An arginine juts from a loop at one edge of this site, beside a stretch of strands where isoleucine, leucine and proline form a nonpolar patch bordered by aspartates. The site belongs to a putative gamma-glutamylcyclotransferase from Aspergillaceae, and the starting binder was a 63-residue minibinder.

Target sequence: MPKTLPPPSLMVRKFLNHSASGHESTESLRASPNSSEEGSAPADFFERQYCFVYGTLMDPETLSQVLRTSHSLPIMSRARVIGYEIKPWGPYPALVDGESRQPVDGMAFEILSKTQLDRLVSYETEIYQLQPCLIDILEHDSSVERTVDGVTFMWNGQRAELQEGKFDLKDWKKEKRLRELDSLWE

Starting binder: MSEEKREIIREFKREKAELKELRANGSKEEKEELDYDIRVLKVEKLKELRKINPKLTFSVFDQ

Folding the sequences together gives this model.
Amino acid sequence: MPKTLPPPSLMVRKFLNHSASGHESTESLRASPNSSEEGSAPADFFERQYCFVYGTLMDPETLSQVLRTSHSLPIMSRARVIGYEIKPWGPYPALVDGESRQPVDGMAFEILSKTQLDRLVSYETEIYQLQPCLIDILEHDSSVERTVDGVTFMWNGQRAELQEGKFDLKDWKKEKRLRELDSLWE
Amino acid sequence: MSEEKREIIREFKREKAELKELRANGSKEEKEELDYDIRVLKVEKLKELRKINPKLTFSVFDQ
Repeated sequence: MPKTLPPPSLMVRKFLNHSASGHESTESLRASPNSSEEGSAPADFFERQYCFVYGTLMDPETLSQVLRTSHSLPIMSRARVIGYEIKPWGPYPALVDGESRQPVDGMAFEILSKTQLDRLVSYETEIYQLQPCLIDILEHDSSVERTVDGVTFMWNGQRAELQEGKFDLKDWKKEKRLRELDSLWE
Repeated sequence: MSEEKREIIREFKREKAELKELRANGSKEEKEELDYDIRVLKVEKLKELRKINPKLTFSVFDQ
């Protein structure tokens, strides 16, 4: 029962996009790509591009489910963008403009097809907007290996819906792992 | 393309050229610092362009 969610039903729809048994009643979710037939328009040309992620998609299993990669987990690199900051939106992080040199750490991966891109856009919903960004790909020692052009999902809602404070990715990963362990201890 | 977008792109190209000119005579360390300044400049211009057109792409800078 969504009594304490300040964001609209979009947050609930985002959560339900992970569930195979979830049943959507809104039109926005019916535009989602389905199995291969609707996404089969052979993209005449798709330039592979990097995507910077800083929230739920940093989890390789979640990303694999969204992209529908059945063979192996996606290859992800540690990454950084500058000029942004993270604000909480309920249990989710929201990327917004920040001080010009403000770093945000996250992960990067390559989007390999238009179908994958469409799935990412559907997963993030209209509350986030796909925007170009410069992505630093990091070495093991956190130095910048290279900087690439790419995209990320920035907050597209009202600023007033964002909470003050900081999103702690380590805490989010710990909570997700604890929830997964709880389901295994059945 | 709007005139506002063209002006932001012209400013970016002018400022980038100035930084590249300073870079040409710099030490390795100075070149790295100026490369970072160019990166920051691009981020600032992306923010300006997004305020005008939220569906911006990187191809705008490759002109």

All structures and binding outcomes here were predicted by computer, and none was measured.

The binder lay against the target mainly through its second helix. Its Asp37, Arg39, Lys42 and Arg50 formed salt bridges with target Arg101, Asp136, Asp149 and Asp97, respectively. In the following loop, binder Phe58 covered target Pro132, Cys133 and Leu134. Each mutant was built from the best design so far and compared with it, and its swaps were kept only if it ranked higher.

The first mutant, Asp37Arg + Arg50Pro, ranked far lower and could not be placed reliably on the target. Both swaps removed a salt-bridge partner. Arginine at 37 would probably repel target Arg101, while proline could not pair with target Asp97 and tends to break helices.

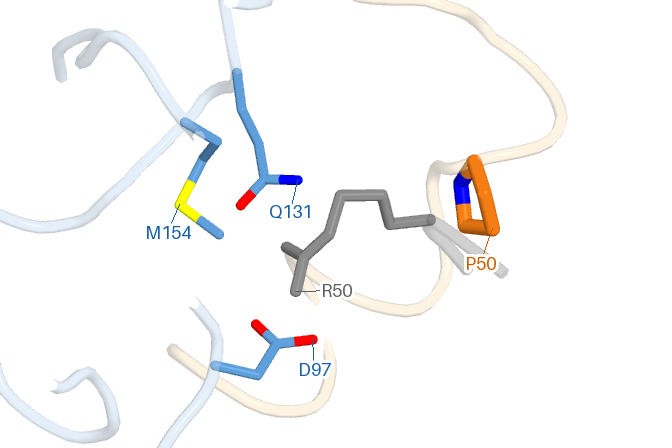
Arg50Pro near target Asp97, Gln131 and Met154, with the old side chain in gray, the new one in orange and target residues in blue. Throughout, dashed lines are the polar contacts of just the one model drawn; the text follows the consensus of the predictions, so the two can differ.

Glu44Ser + Lys47Ser + Leu56Met was predicted to be deleterious. Glu44 had hydrogen-bonded to target Ser100, Lys47 had bonded to the target backbone at Gly83 and Gly98, and Leu56 had touched target Pro132. Serine may be too short to make those bonds, though the mutant's placement was uncertain.

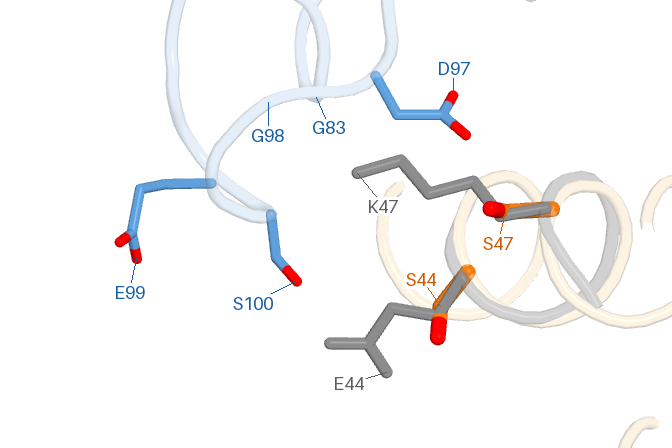
Lys47Ser and Glu44Ser overlaid on the earlier pose, near target Gly83, Asp97, Gly98 and Ser100.

With Tyr36Leu + Leu46Trp, predicted binding was improved, and both swaps were carried forward. Leu46 had reached only Pro132 on the target, whereas tryptophan spread across Cys133 and Leu134 as well. Leu36 kept tyrosine's contact with target Arg101 but gave up Ile82. The broad indole ring plausibly outweighed this and a few losses elsewhere, although neither swap was tested alone.

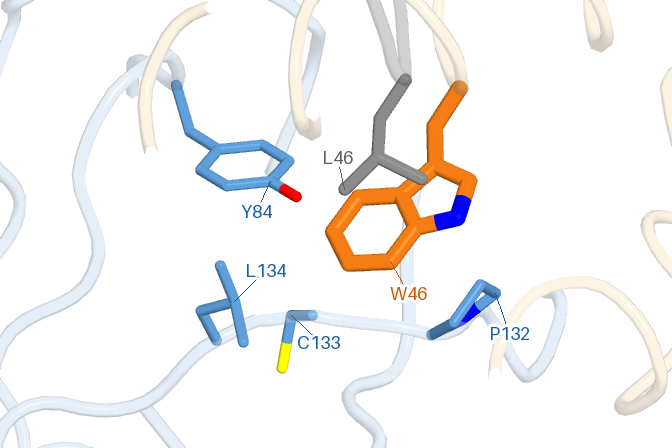
Leu46Trp beside target Tyr84, Pro132, Cys133 and Leu134.

Predicted binding was much weaker for Leu36Gln + Asp37Asn, which found no dependable pose. Both old residues had engaged target Arg101, one by packing and the other by charge. Two neutral, polar amides probably offered less of either.

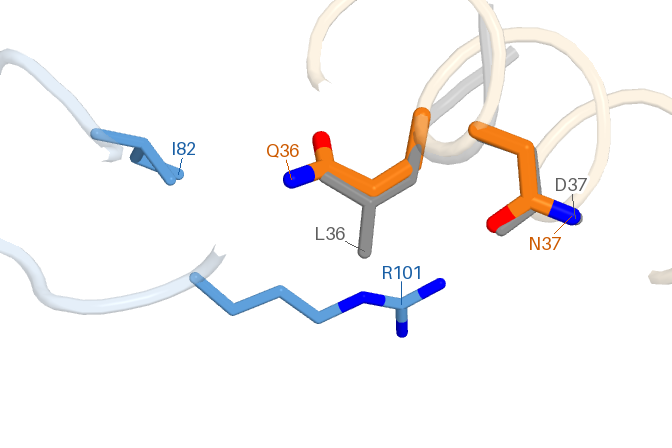
Leu36Gln and Asp37Asn overlaid on the earlier pose, near target Ile82 and Arg101.

Lys20Met + Arg39His + Lys55Thr ranked far higher and became the best design so far. His39 still packed against target Ile82 and Leu134, but a hydrogen bond to Asp136 replaced arginine's salt bridge there, and the bond to the Leu134 backbone disappeared. Neither Met20 nor Thr55 made lasting contact with the target.

The binder also shifted. Its Val43 met target Leu134, its Glu44 settled against target Ser100, and its Lys47 regained a backbone bond to target Gly83, while its Leu36, Trp46 and Arg50 lost some packing. The compact histidine may have let the helix seat better, but the gain belonged to the three swaps together.

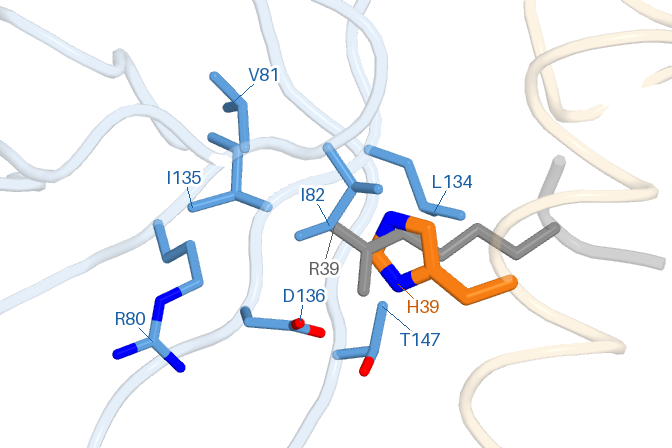
Arg39His among target Ile82, Leu134, Asp136 and Thr147.

The predicted effect of Glu44Leu + Lys47Ile was strongly negative, with no clear binding geometry. Hydrocarbon side chains cannot make the hydrogen bonds that had reached target Ser100 and Gly83, which suggests that these target loops need polar partners.

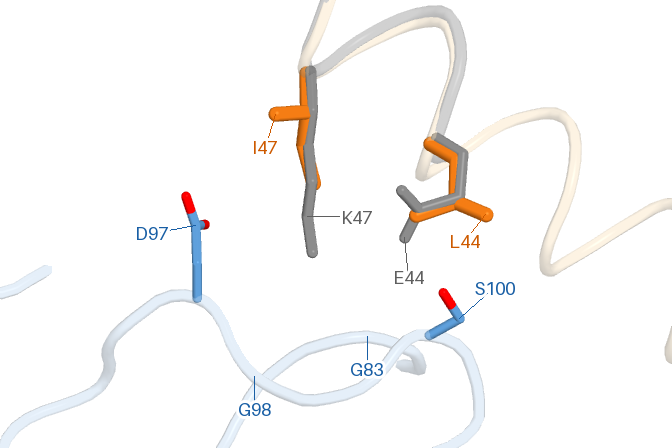
Lys47Ile and Glu44Leu overlaid on the earlier pose, near target Gly83, Asp97 and Ser100.

His39Tyr + Leu56Phe + Asp62Leu sharply reduced predicted binding and left the pose in doubt. Tyrosine may have fitted poorly where histidine had bonded to target Asp136, while Leu56 had only grazed target Pro132. Removing Asp62 should have eased repulsion from target Asp149, but any such benefit was hidden.

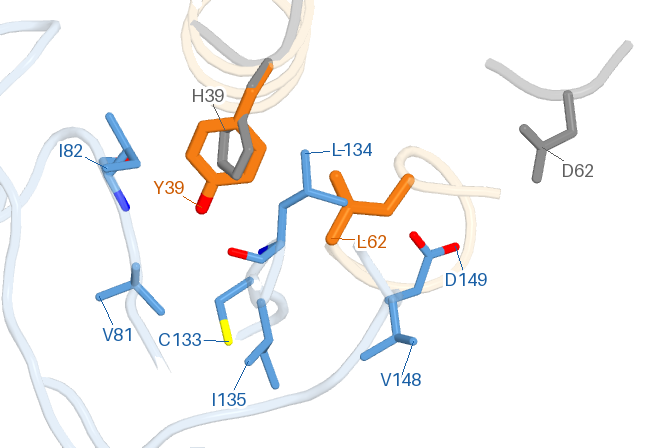
His39Tyr and Asp62Leu overlaid on the earlier pose, near target Ile82, Leu134 and Asp149.

Val40Ala + Thr57Asp was predicted to be highly deleterious and gave no trustworthy complex. Val40 had rested on target Ser100 and Arg101, where alanine would probably leave a gap. Thr57 had hardly met target Pro132, so its contacts said little about the added charge.

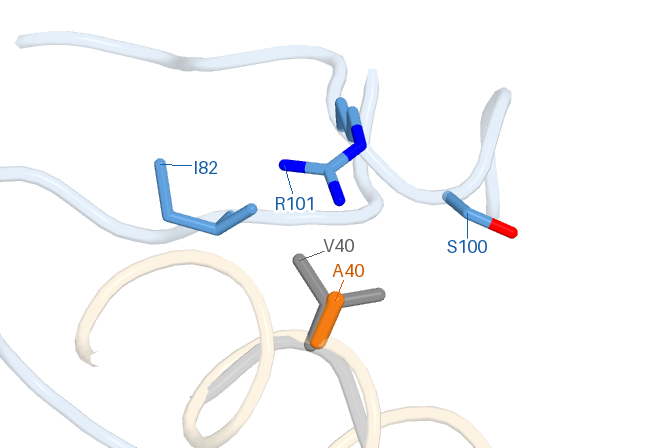
Val40Ala overlaid on the earlier pose, near target Ile82, Ser100 and Arg101.

Asp37Gln + Trp46Val ranked far lower. Gln37 merely brushed target Arg101, so that salt bridge was gone, and Val46 still touched target Pro132 with a much smaller side chain. Binder Val40, Val43 and Glu44 each lost some packing. Gains elsewhere, including a salt bridge from binder Lys42 to target Asp149, apparently did not compensate.

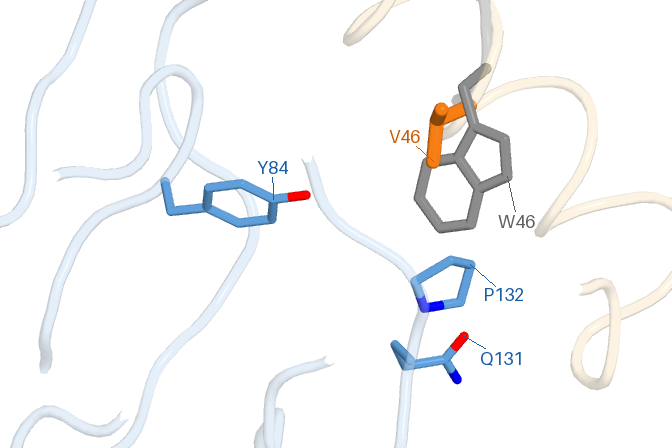
Trp46Val beside target Tyr84, Gln131 and Pro132.

For His39Arg + Trp46Tyr, predicted binding was weaker. Arginine recovered its salt bridge to target Asp136 and its bond to the Leu134 backbone, and Tyr46 stayed on target Pro132. However, position 39 left target Ile82, and binder Val43 left target Leu134. Close packing on this patch may matter more than an extra charge pair.

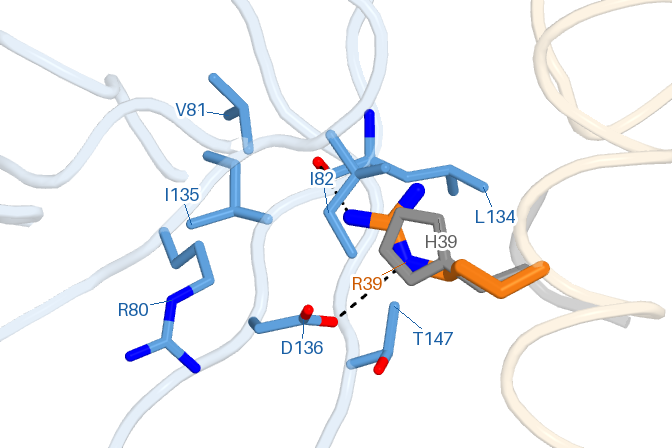
His39Arg among target Ile82, Leu134, Asp136 and Thr147.

Leu36Gln + Lys47Asp had a large negative predicted effect, and its position on the target was unresolved. Leu36 had only skimmed target Arg101 at this stage, but Lys47 had bonded to target Gly83 and lain against Asp97. Aspartate at 47 would probably forfeit that bond and bring like charges together.

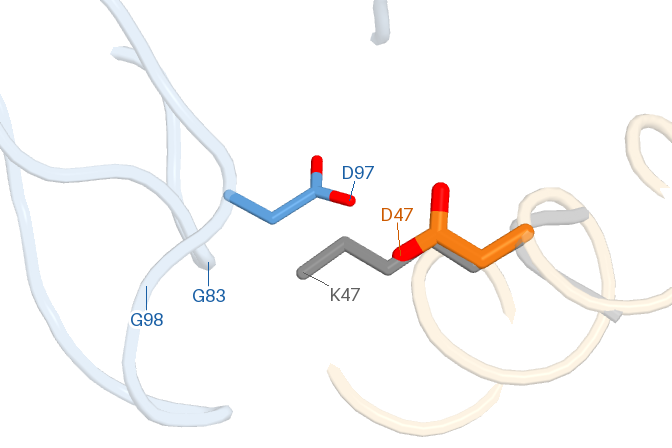
Lys47Asp overlaid on the earlier pose, near target Gly83, Asp97 and Gly98.

Predicted binding was greatly reduced by His39Leu + Lys42Val, and no convincing pose emerged. Both old residues had packed against target Leu134, so nonpolar replacements might seem suitable. Yet leucine cannot hydrogen-bond to target Asp136, and valine removed a positive charge near target Asp149. The patch's acidic rim probably needed partners too.

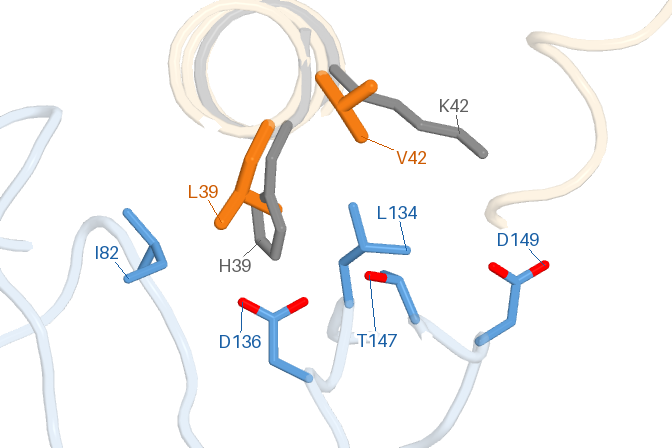
His39Leu and Lys42Val overlaid on the earlier pose, near target Ile82, Leu134, Asp136 and Asp149.

Val40Ala + Phe58Tyr ranked much lower and lacked a reliable placement. Alanine again trimmed the side chain facing target Ser100 and Arg101, while tyrosine added a hydroxyl to the ring that had covered target Pro132, Cys133 and Leu134. Either could have been responsible.

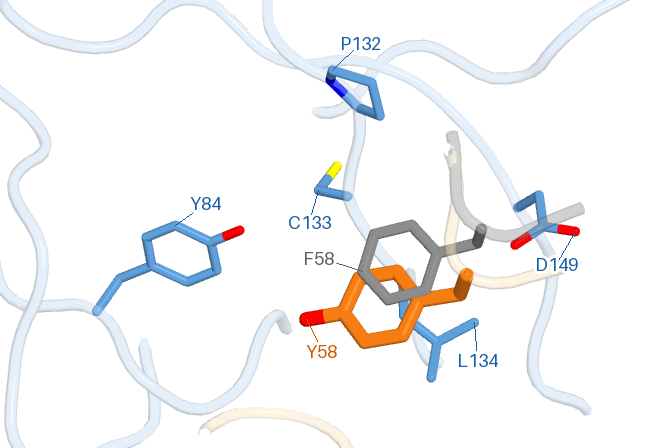
Phe58Tyr beside target Pro132, Cys133, Leu134 and Asp149.

Lys47Met + Ser59Tyr was predicted to be strongly deleterious, with an uncertain pose. Methionine has roughly lysine's length but lacks the amino group that had bonded to target Gly83, so length alone may not suffice. Ser59 had scarcely touched target Asp149, and a bulky ring there may also have interfered.

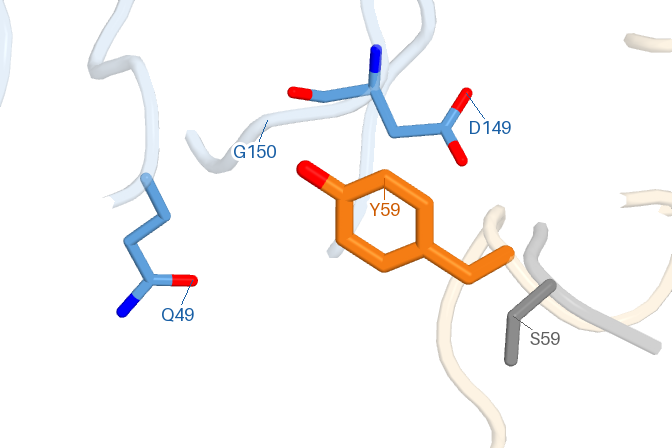
Ser59Tyr overlaid on the earlier pose, near target Asp149 and Gly150.

With Arg50Tyr + Phe58Ile, predicted binding was far weaker and the complex was poorly defined. Tyrosine could not replace the salt bridge to target Asp97, and branched isoleucine probably covered the target strand from Pro132 to Leu134 less well than a flat ring.

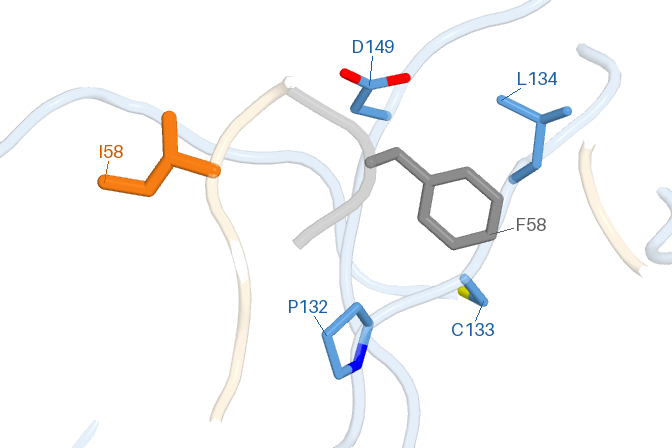
Phe58Ile overlaid on the earlier pose, near target Pro132, Cys133 and Leu134.

Thr55Lys + Thr57Pro was predicted to be beneficial, and this mutant became the best design so far. The restored Lys55 made no persistent target contact, and Pro57 only grazed target Pro132, as threonine had. Elsewhere, binder Lys47 gained a salt bridge to target Asp97, and binder Arg50 a hydrogen bond to target Gln131. Proline may have stiffened the loop favorably, but the swapped residues' own contacts did not explain the gain.

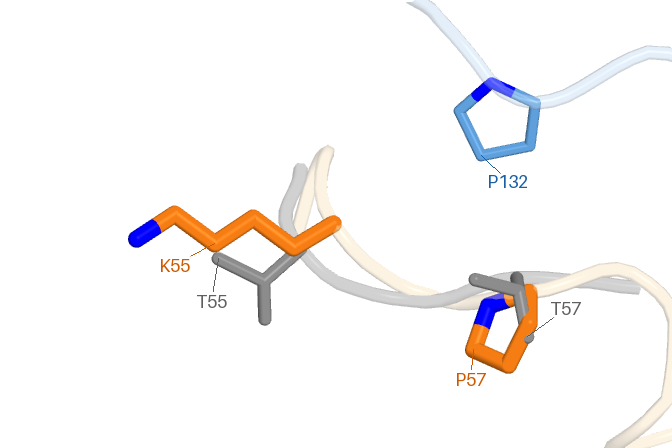
Thr57Pro and Thr55Lys with target Pro132.

Glu44Arg + Phe58Ala had a strongly negative predicted effect and yielded no credible pose. Alanine removed the ring lying over target Pro132, Cys133 and Leu134, probably a costly loss. The charge reversal beside target Ser100 may have added to it.

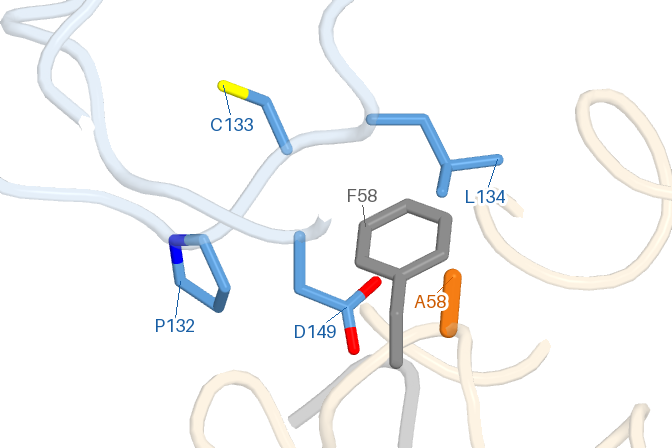
Phe58Ala beside target Pro132, Cys133, Leu134 and Asp149.

His39Arg + Val40Ile + Phe58Tyr ranked far lower. All three new residues kept their predecessors' packing partners, and arginine formed a salt bridge with target Asp136 and a bond to the Leu134 backbone. Binder Val43 lost target Leu134, as in the earlier return to arginine, but the contacts did not fully explain so large a drop.

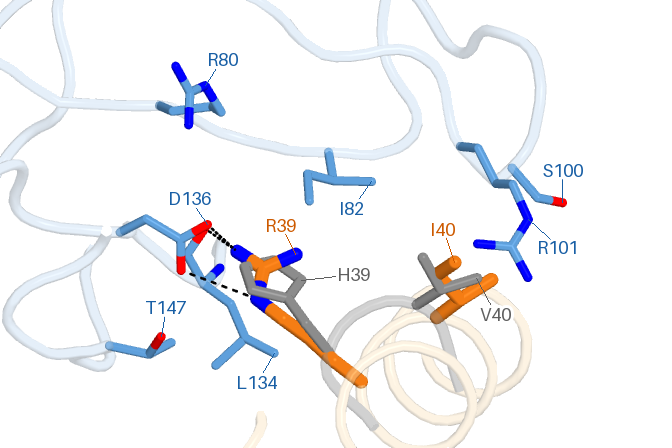
His39Arg and Val40Ile among target Ile82, Ser100, Arg101, Leu134 and Asp136.

The best design overall was the one produced by Thr55Lys + Thr57Pro. It differed from the start by Lys20Met + Tyr36Leu + Arg39His + Leu46Trp + Thr57Pro, its predicted binding was far stronger, and its interface was modelled with confidence.

Final binder: MSEEKREIIREFKREKAELMELRANGSKEEKEELDLDIHVLKVEKWKELRKINPKLPFSVFDQ

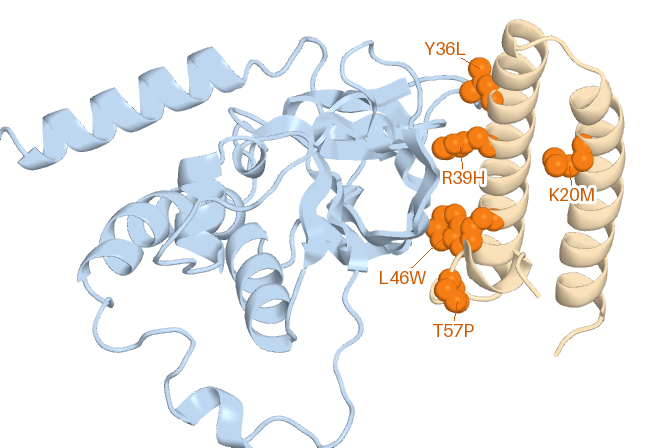
The whole final complex, with the target in pale blue, the binder in pale orange and side chains that differ from the start as orange spheres.

The predictions favored a binder that covered the target's nonpolar strands and matched the charges around them, although preferences at single positions are inferred from combined swaps. Over the strands, they favored aromatic rings at binder positions 46 and 58, with tryptophan on target Pro132 and phenylalanine along Pro132 to Leu134. Binder Lys42 and Val43 added packing on target Leu134. At binder position 39, histidine combined packing against target Ile82 and Leu134 with a hydrogen bond to Asp136.

Around that patch, the predictions favored an acidic residue at binder position 37 facing target Arg101, supported in the final design by binder Glu33, Leu36 and Val40. They also favored glutamate at 44 beside target Ser100, and long, positive side chains at 47 and 50 facing target Asp97.

The changes to avoid, by these predictions, were neutralizing or reversing those charges, shrinking the side chains at 40, 46 or 58, putting proline in the binding helix, and replacing His39 with arginine, tyrosine or leucine. An added salt bridge did not guarantee a higher rank when packing on the strands was lost.